Mutating an antibody Fv against a carrier domain-containing protein

The target is a carrier domain-containing protein from Spirochaetota: MANSDDLKKIIVDIVKDSDVTINTINDDTILIGEDGLFFDSIDVLELIVEIEKKYGIKIKDNHIINEKFNTFKSLDEFITENAKK

The starting Fv, with VH and VL each numbered sequentially: VH: DVQLQESGPSLVKPSQTLSLTCSVTGDSIRYGRWSWIRKFPGNRLEYMGYVRYDDETSYNPSLKSRISITRDTSKNQYYLDLNSVTTEDTATYYCANLARGYWGQGTLVTVSA VL: DIVLTQSPATLSVTPGNSVSLSCRASQSIMMFLHWYQQKSHESPRLLIKYASERMSGIPSRFSGSGSGTDFTLSINSVETEDFGMYFCQQAGSEQFTFGGGTKLEIK

Co-folded model of the target and the binder:
Amino acid sequence: MANSDDLKKIIVDIVKDSDVTINTINDDTILIGEDGLFFDSIDVLELIVEIEKKYGIKIKDNHIINEKFNTFKSLDEFITENAKK
Amino acid sequence: DVQLQESGPSLVKPSQTLSLTCSVTGDSIRYGRWSWIRKFPGNRLEYMGYVRYDDETSYNPSLKSRISITRDTSKNQYYLDLNSVTTEDTATYYCANLARGYWGQGTLVTVSA
Amino acid sequence: DIVLTQSPATLSVTPGNSVSLSCRASQSIMMFLHWYQQKSHESPRLLIKYASERMSGIPSRFSGSGSGTDFTLSINSVETEDFGMYFCQQAGSEQFTFGGGTKLEIK
């Protein structure tokens, strides 16, 4: 797994909810789907910016959001596979 | 399971403040973005703004400084205040959580002398 | 503001036929487009988010496609309960905007 505490910190900062901390986010945490953090498009846009900045990734494919941003685990794995630094 | 319900006056005079309440049951308004949207005669929808955690707000610039959206998490309610209304503010007003797809039933507010 | 242009304004269709509704954005919004259905005297119902992701409980005859500036909502074999207004909404900026709507009506 890549720098999961760093990614968790990004998520915590975007959500702005005192009940969501680095310790409450785990692999199964749902980001966009039902019963999770309910990221809206503003949250997703912000997450893309922070990921590209932090990890040097360019998110070019429109389908990446639907496939990789569903859970913390899927996003962390995507970053691990694509971060060259 | 989750319900949003608008309440407030159905008639407001020009130059007054339109004040609405959204009561939410089945979910907490503590986190997420809680919005107001209005639908004008002729079916045009306009996004007005939201309130979120730590009382952060974002407003449609077209409403300038006449809009205020606030919340009371202890009552699980959030509010719209629209100042200095004119007849052009006549619309059906909805409260909504767009990320979750939750919408209230809507309330028609008519601005008339 | 990002302007969404929906076409046609009115679409008359016989139940059982298929239709496509168009939404065009004035600038690229990537896949940040959502589709709503609104029937008379009801609140909007979210059908599709992120251009193509069908919401839970939405029939499979509804599908969305497109990215950038050109988006399509397809309804395969229209049923009588499908008649009403359809709106697209862009979520590619914090200043959300809606299209003018397409009225789907019985022919």

All structures here are modeled, so every effect on binding is a prediction rather than a measurement.

Q: Is VH Y31K, in CDR-H1, predicted to improve on the starting design?

A: Yes, it is a predicted improvement. Tyrosine rests against D17 in a target loop. Lysine keeps that contact and adds a salt bridge to it, which probably outweighs the hydrogen bond VH R30 loses to target S18. This variant becomes the reference.

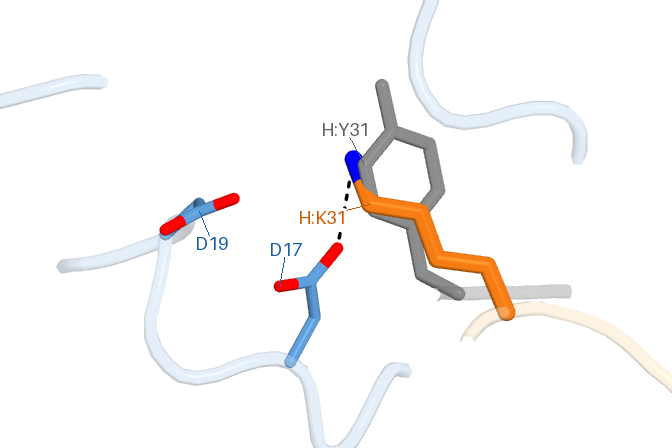
VH Y31K near target D17 and D19, with the old side chain gray, the new one orange and target residues blue. Throughout, dashed lines are the polar contacts of just the one model drawn; some don't hold up in repeat predictions, and the text doesn't count them.

Q: Is VH R100H, in CDR-H3, likely to hurt the interaction?

A: No, the predicted interaction stays about the same. Both side chains lie against target F38, suggesting that either flat group suits the aromatic ring. VH R52 gains a salt bridge to target D43 and VH A99 meets F38, without net benefit. The reference stands.

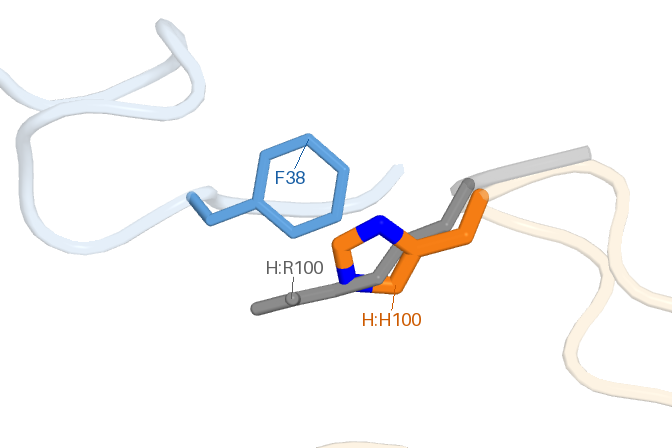
VH R100H beside target F38.

Q: Is VH R33V, in CDR-H1, bad news for binding?

A: Yes, the prediction is far worse. Arginine contacts target D40 and I42 and forms salt bridges with D40 and D43. With valine, the complex cannot be modeled reliably. Arginine's long reach and charged tip probably anchor this acidic patch, and it stays.

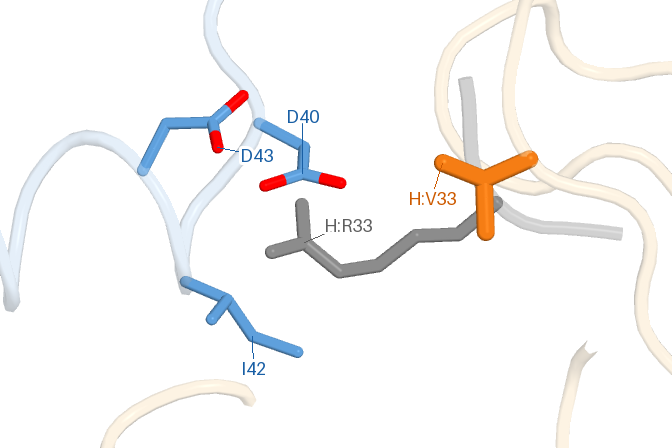
VH R33V, laid onto the reference pose, with target D40, I42 and D43.

Q: Does VL F32A, in CDR-L1, weaken or strengthen binding?

A: It greatly weakens predicted binding and is dropped. Phenylalanine covers S41, V44 and L45 on a target helix, whereas the alanine variant finds no dependable binding position. A methyl group is presumably too small for this largely hydrophobic surface.

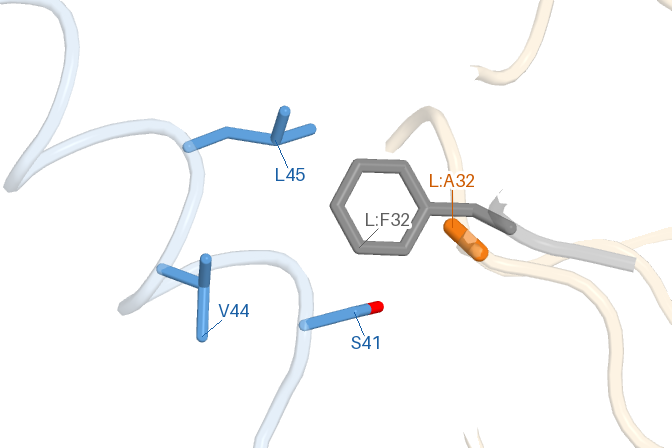
VL F32A with target S41, V44 and L45.

Q: Is VH Y53Q, in CDR-H2, predicted to improve on the reference?

A: Yes, the modeled binding improves. Tyrosine leans on target K16 and D17. Glutamine keeps the K16 contact and hydrogen-bonds to the backbone of target V15, while VH Y50 loses touch with target I42. The flexible amide seems a better match for this exposed backbone. VH Y31K+Y53Q is now the reference.

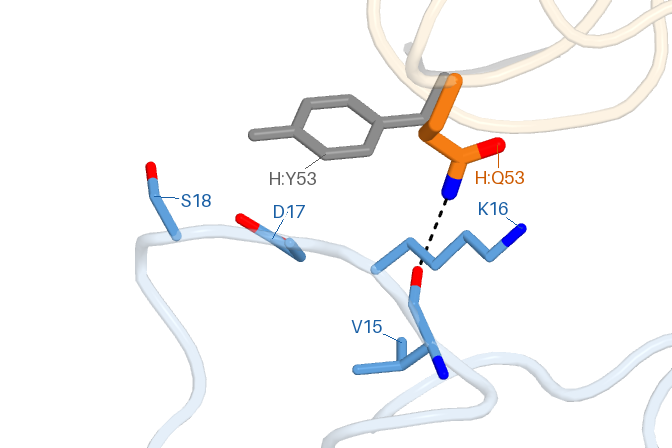
VH Y53Q with target V15, K16, D17 and S18.

Q: Is VH E56M, in CDR-H2, likely to hurt the interaction?

A: No, it probably stays the same. Glutamate forms a salt bridge with target K16, which methionine only grazes. VH R52 is also no longer close to the like charge of K16, possibly offsetting the loss. The reference keeps glutamate.

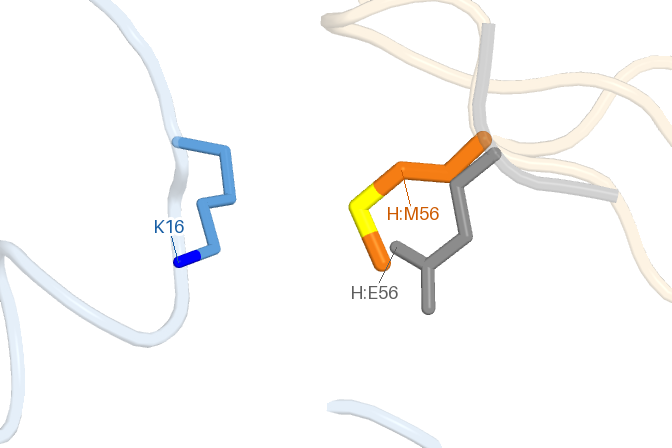
VH E56M beside target K16.

Q: Is VH R52W, in CDR-H2, bad news for binding?

A: Yes, it is predicted to be very bad news. Although close to the positive target K16, arginine hydrogen-bonds to the backbone of I14 and pairs with D43. Tryptophan merely rests against K16, and VH R30 loses its salt bridge to target D17. New contacts elsewhere apparently cannot replace these polar links, so arginine stays.

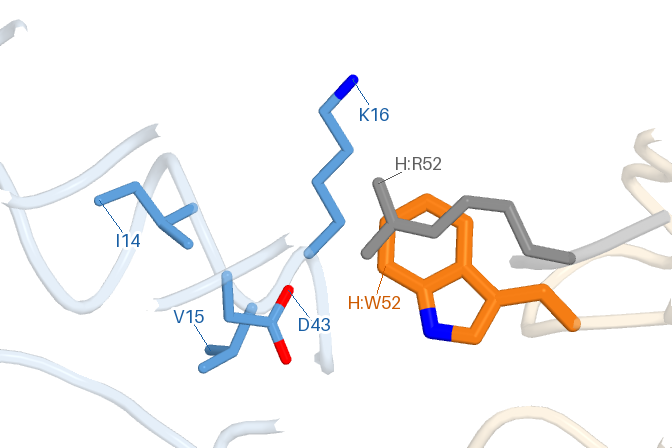
VH R52W with target I14, V15, K16 and D43.

Q: Does VH R30Y, in CDR-H1, weaken or strengthen binding?

A: Neither; predicted binding holds steady. Arginine forms salt bridges with target D17 and D19, while tyrosine just brushes K16, D17 and S18. Those bridges may be worth little, as is common for charge pairs exposed to water. The reference is unchanged.

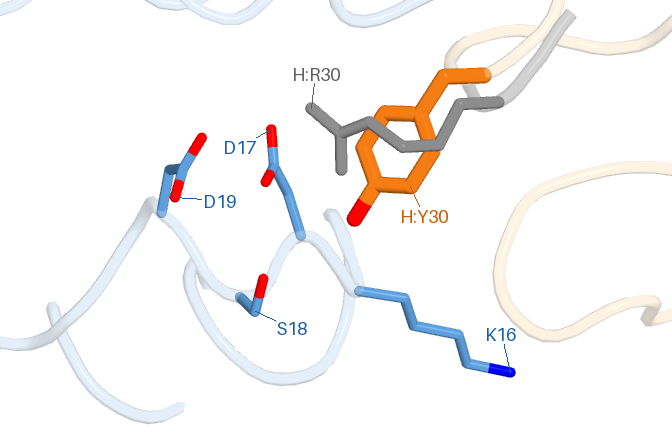
VH R30Y with target K16, D17, S18 and D19.

Q: Is VL M30R, in CDR-L1, predicted to improve on the reference?

A: No, it is a predicted setback. Methionine's hydrophobic contact with target I65 gives way to a salt bridge with target E52. Other contacts rearrange: VH R30 loses its salt bridges, and VL Y50 its hydrogen bond to the target S41 backbone. The new charge pair may draw the Fv into a poorer fit, and methionine is retained.

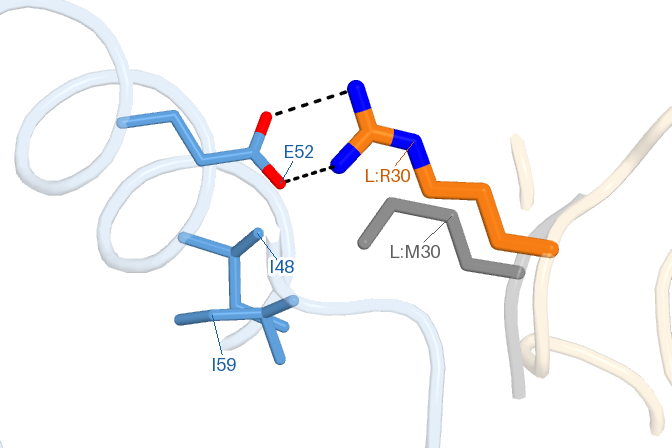
VL M30R, with the old binder laid onto the new pose, near target I48, E52 and I59.

Q: Is VH R33K likely to hurt the interaction?

A: Yes, it likely hurts it badly. Lysine keeps the positive charge that faces target D40 and D43, yet, as with valine, no trustworthy complex emerges. Charge alone seems insufficient: arginine's broad guanidinium group may be needed to span the aspartates. The mutation is discarded.

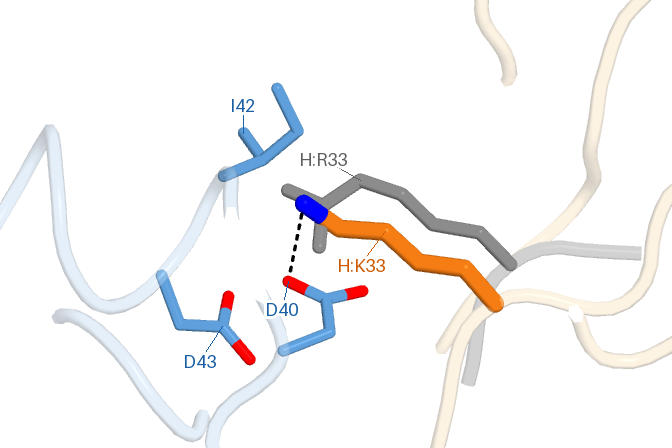
VH R33K with target D40, I42 and D43.

Q: Is VH R30K bad news for binding?

A: No, the prediction is neither good nor bad. The salt bridges to target D17 and D19 disappear, and lysine makes no lasting contact. Together with the tyrosine result, this suggests a tolerant position. The reference keeps arginine.

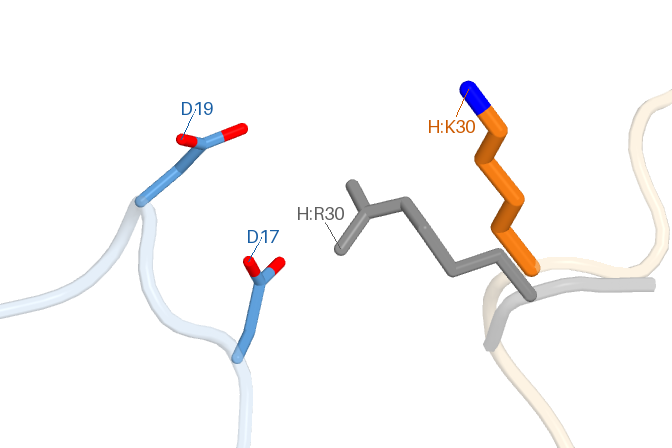
VH R30K near target D17 and D19.

Q: Does VL A91V, in CDR-L3, weaken or strengthen binding?

A: It weakens predicted binding. Both residues hydrogen-bond to target S41 through their own backbone, and valine also presses against that serine. Its branched side chain may crowd a snug site, so the added contact need not be a benefit. Alanine stays.

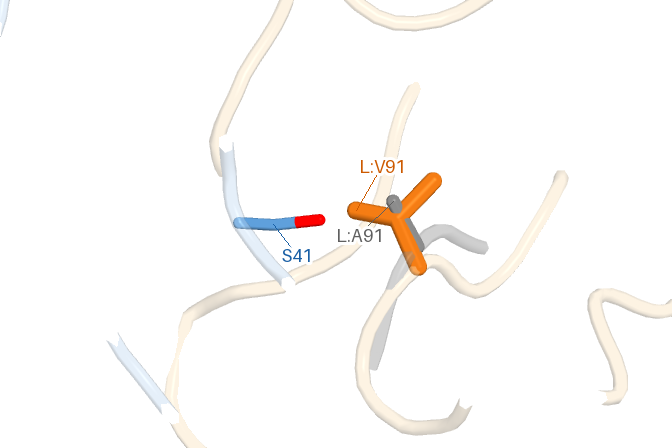
VL A91V beside target S41.

Q: Is VL E94M, in CDR-L3, predicted to improve on the reference?

A: No, the model shows a decline. Glutamate and methionine both touch target I42. Elsewhere, VH Y50 regains contact with I42 and VH R52 adds a hydrogen bond to the target V15 backbone. The contacts do not explain this outcome, and the mutation is not kept.

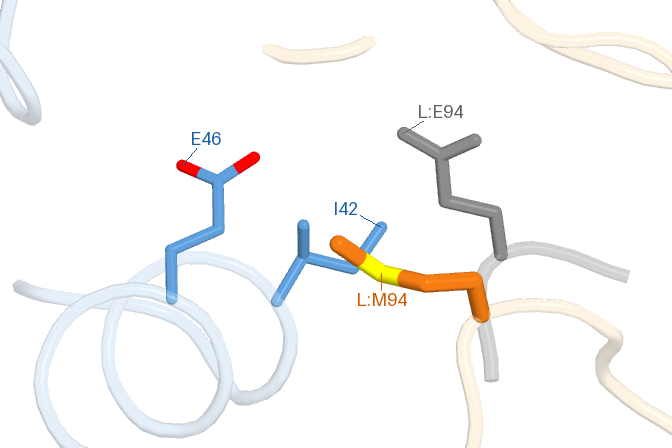
VL E94M with target I42 and E46.

Q: Is VH R33I likely to hurt the interaction?

A: Yes, a large loss is predicted. Isoleucine still touches target D40 and I42 but cannot form salt bridges with D40 and D43. VH R52 picks up a bridge to D40 while losing its bond to the target I14 backbone, and VH R30 loses its bridges. Filling the space is apparently no substitute for the guanidinium group, so the reference stands.

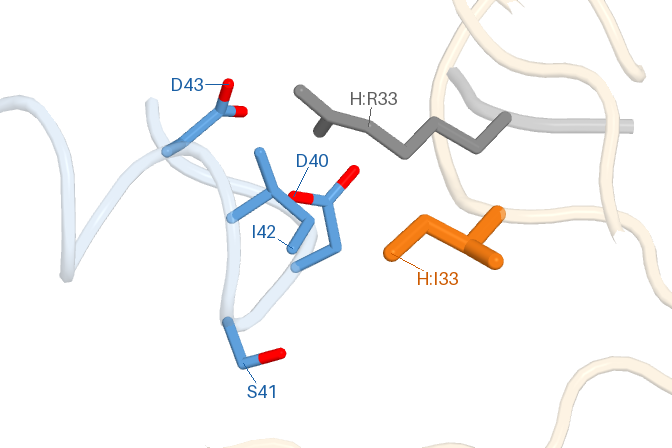
VH R33I with target D40, S41, I42 and D43.

Q: Is VH Q53K bad news for binding?

A: Yes, predicted binding is worse. Lysine keeps the contact with target K16 but loses glutamine's hydrogen bond to the V15 backbone. Tyrosine also lacks that bond, which points to it as glutamine's advantage. Glutamine remains.

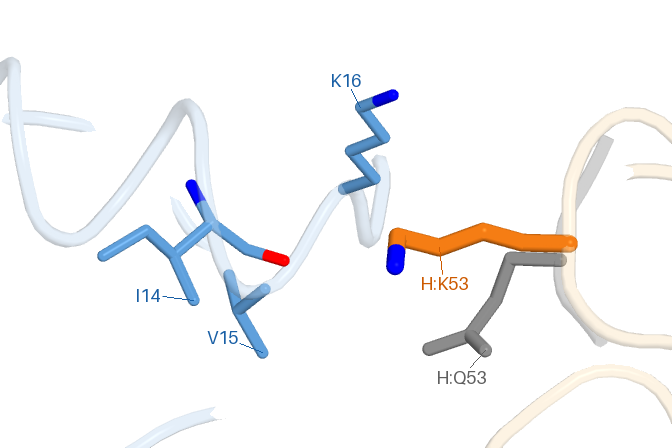
VH Q53K with target I14, V15 and K16.

The best design overall is VH Y31K+Y53Q, predicted to bind far better than the start, with moderate confidence in its interface: VH: DVQLQESGPSLVKPSQTLSLTCSVTGDSIRKGRWSWIRKFPGNRLEYMGYVRQDDETSYNPSLKSRISITRDTSKNQYYLDLNSVTTEDTATYYCANLARGYWGQGTLVTVSA VL: DIVLTQSPATLSVTPGNSVSLSCRASQSIMMFLHWYQQKSHESPRLLIKYASERMSGIPSRFSGSGSGTDFTLSINSVETEDFGMYFCQQAGSEQFTFGGGTKLEIK

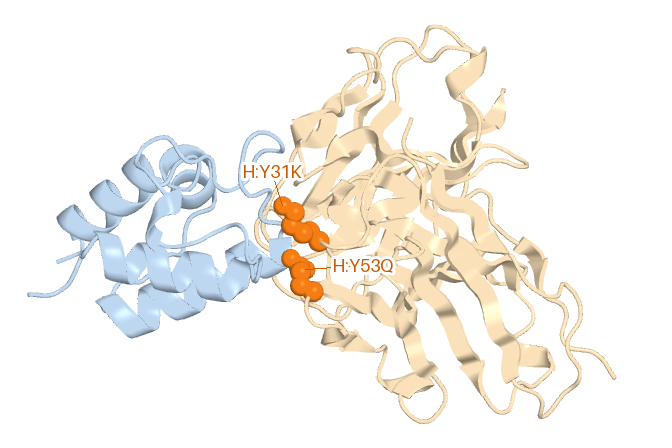
The final complex, with the target pale blue, the binder pale orange and the side chains that differ from the start as orange spheres.

Q: What does this target want from a binder?

A: The predictions favor arginine at VH 33 for target D40 and D43, arginine at VH 52 for D43 and the I14 backbone, and a large hydrophobic side chain, here phenylalanine, at VL 32 over S41, V44 and L45. Around these anchors, they favor lysine at VH 31 to pair with target D17, glutamine at VH 53 to reach the V15 backbone, methionine at VL 30 against I65, a small residue at VL 91 beside S41, and glutamate over methionine at VL 94.

VH 30, 56 and 100 tolerate the substitutions tried. The models argue against replacing the anchoring arginines, even with lysine at VH 33, shrinking VL F32, enlarging VL A91, or placing a positive charge at VL 30 or VH 53.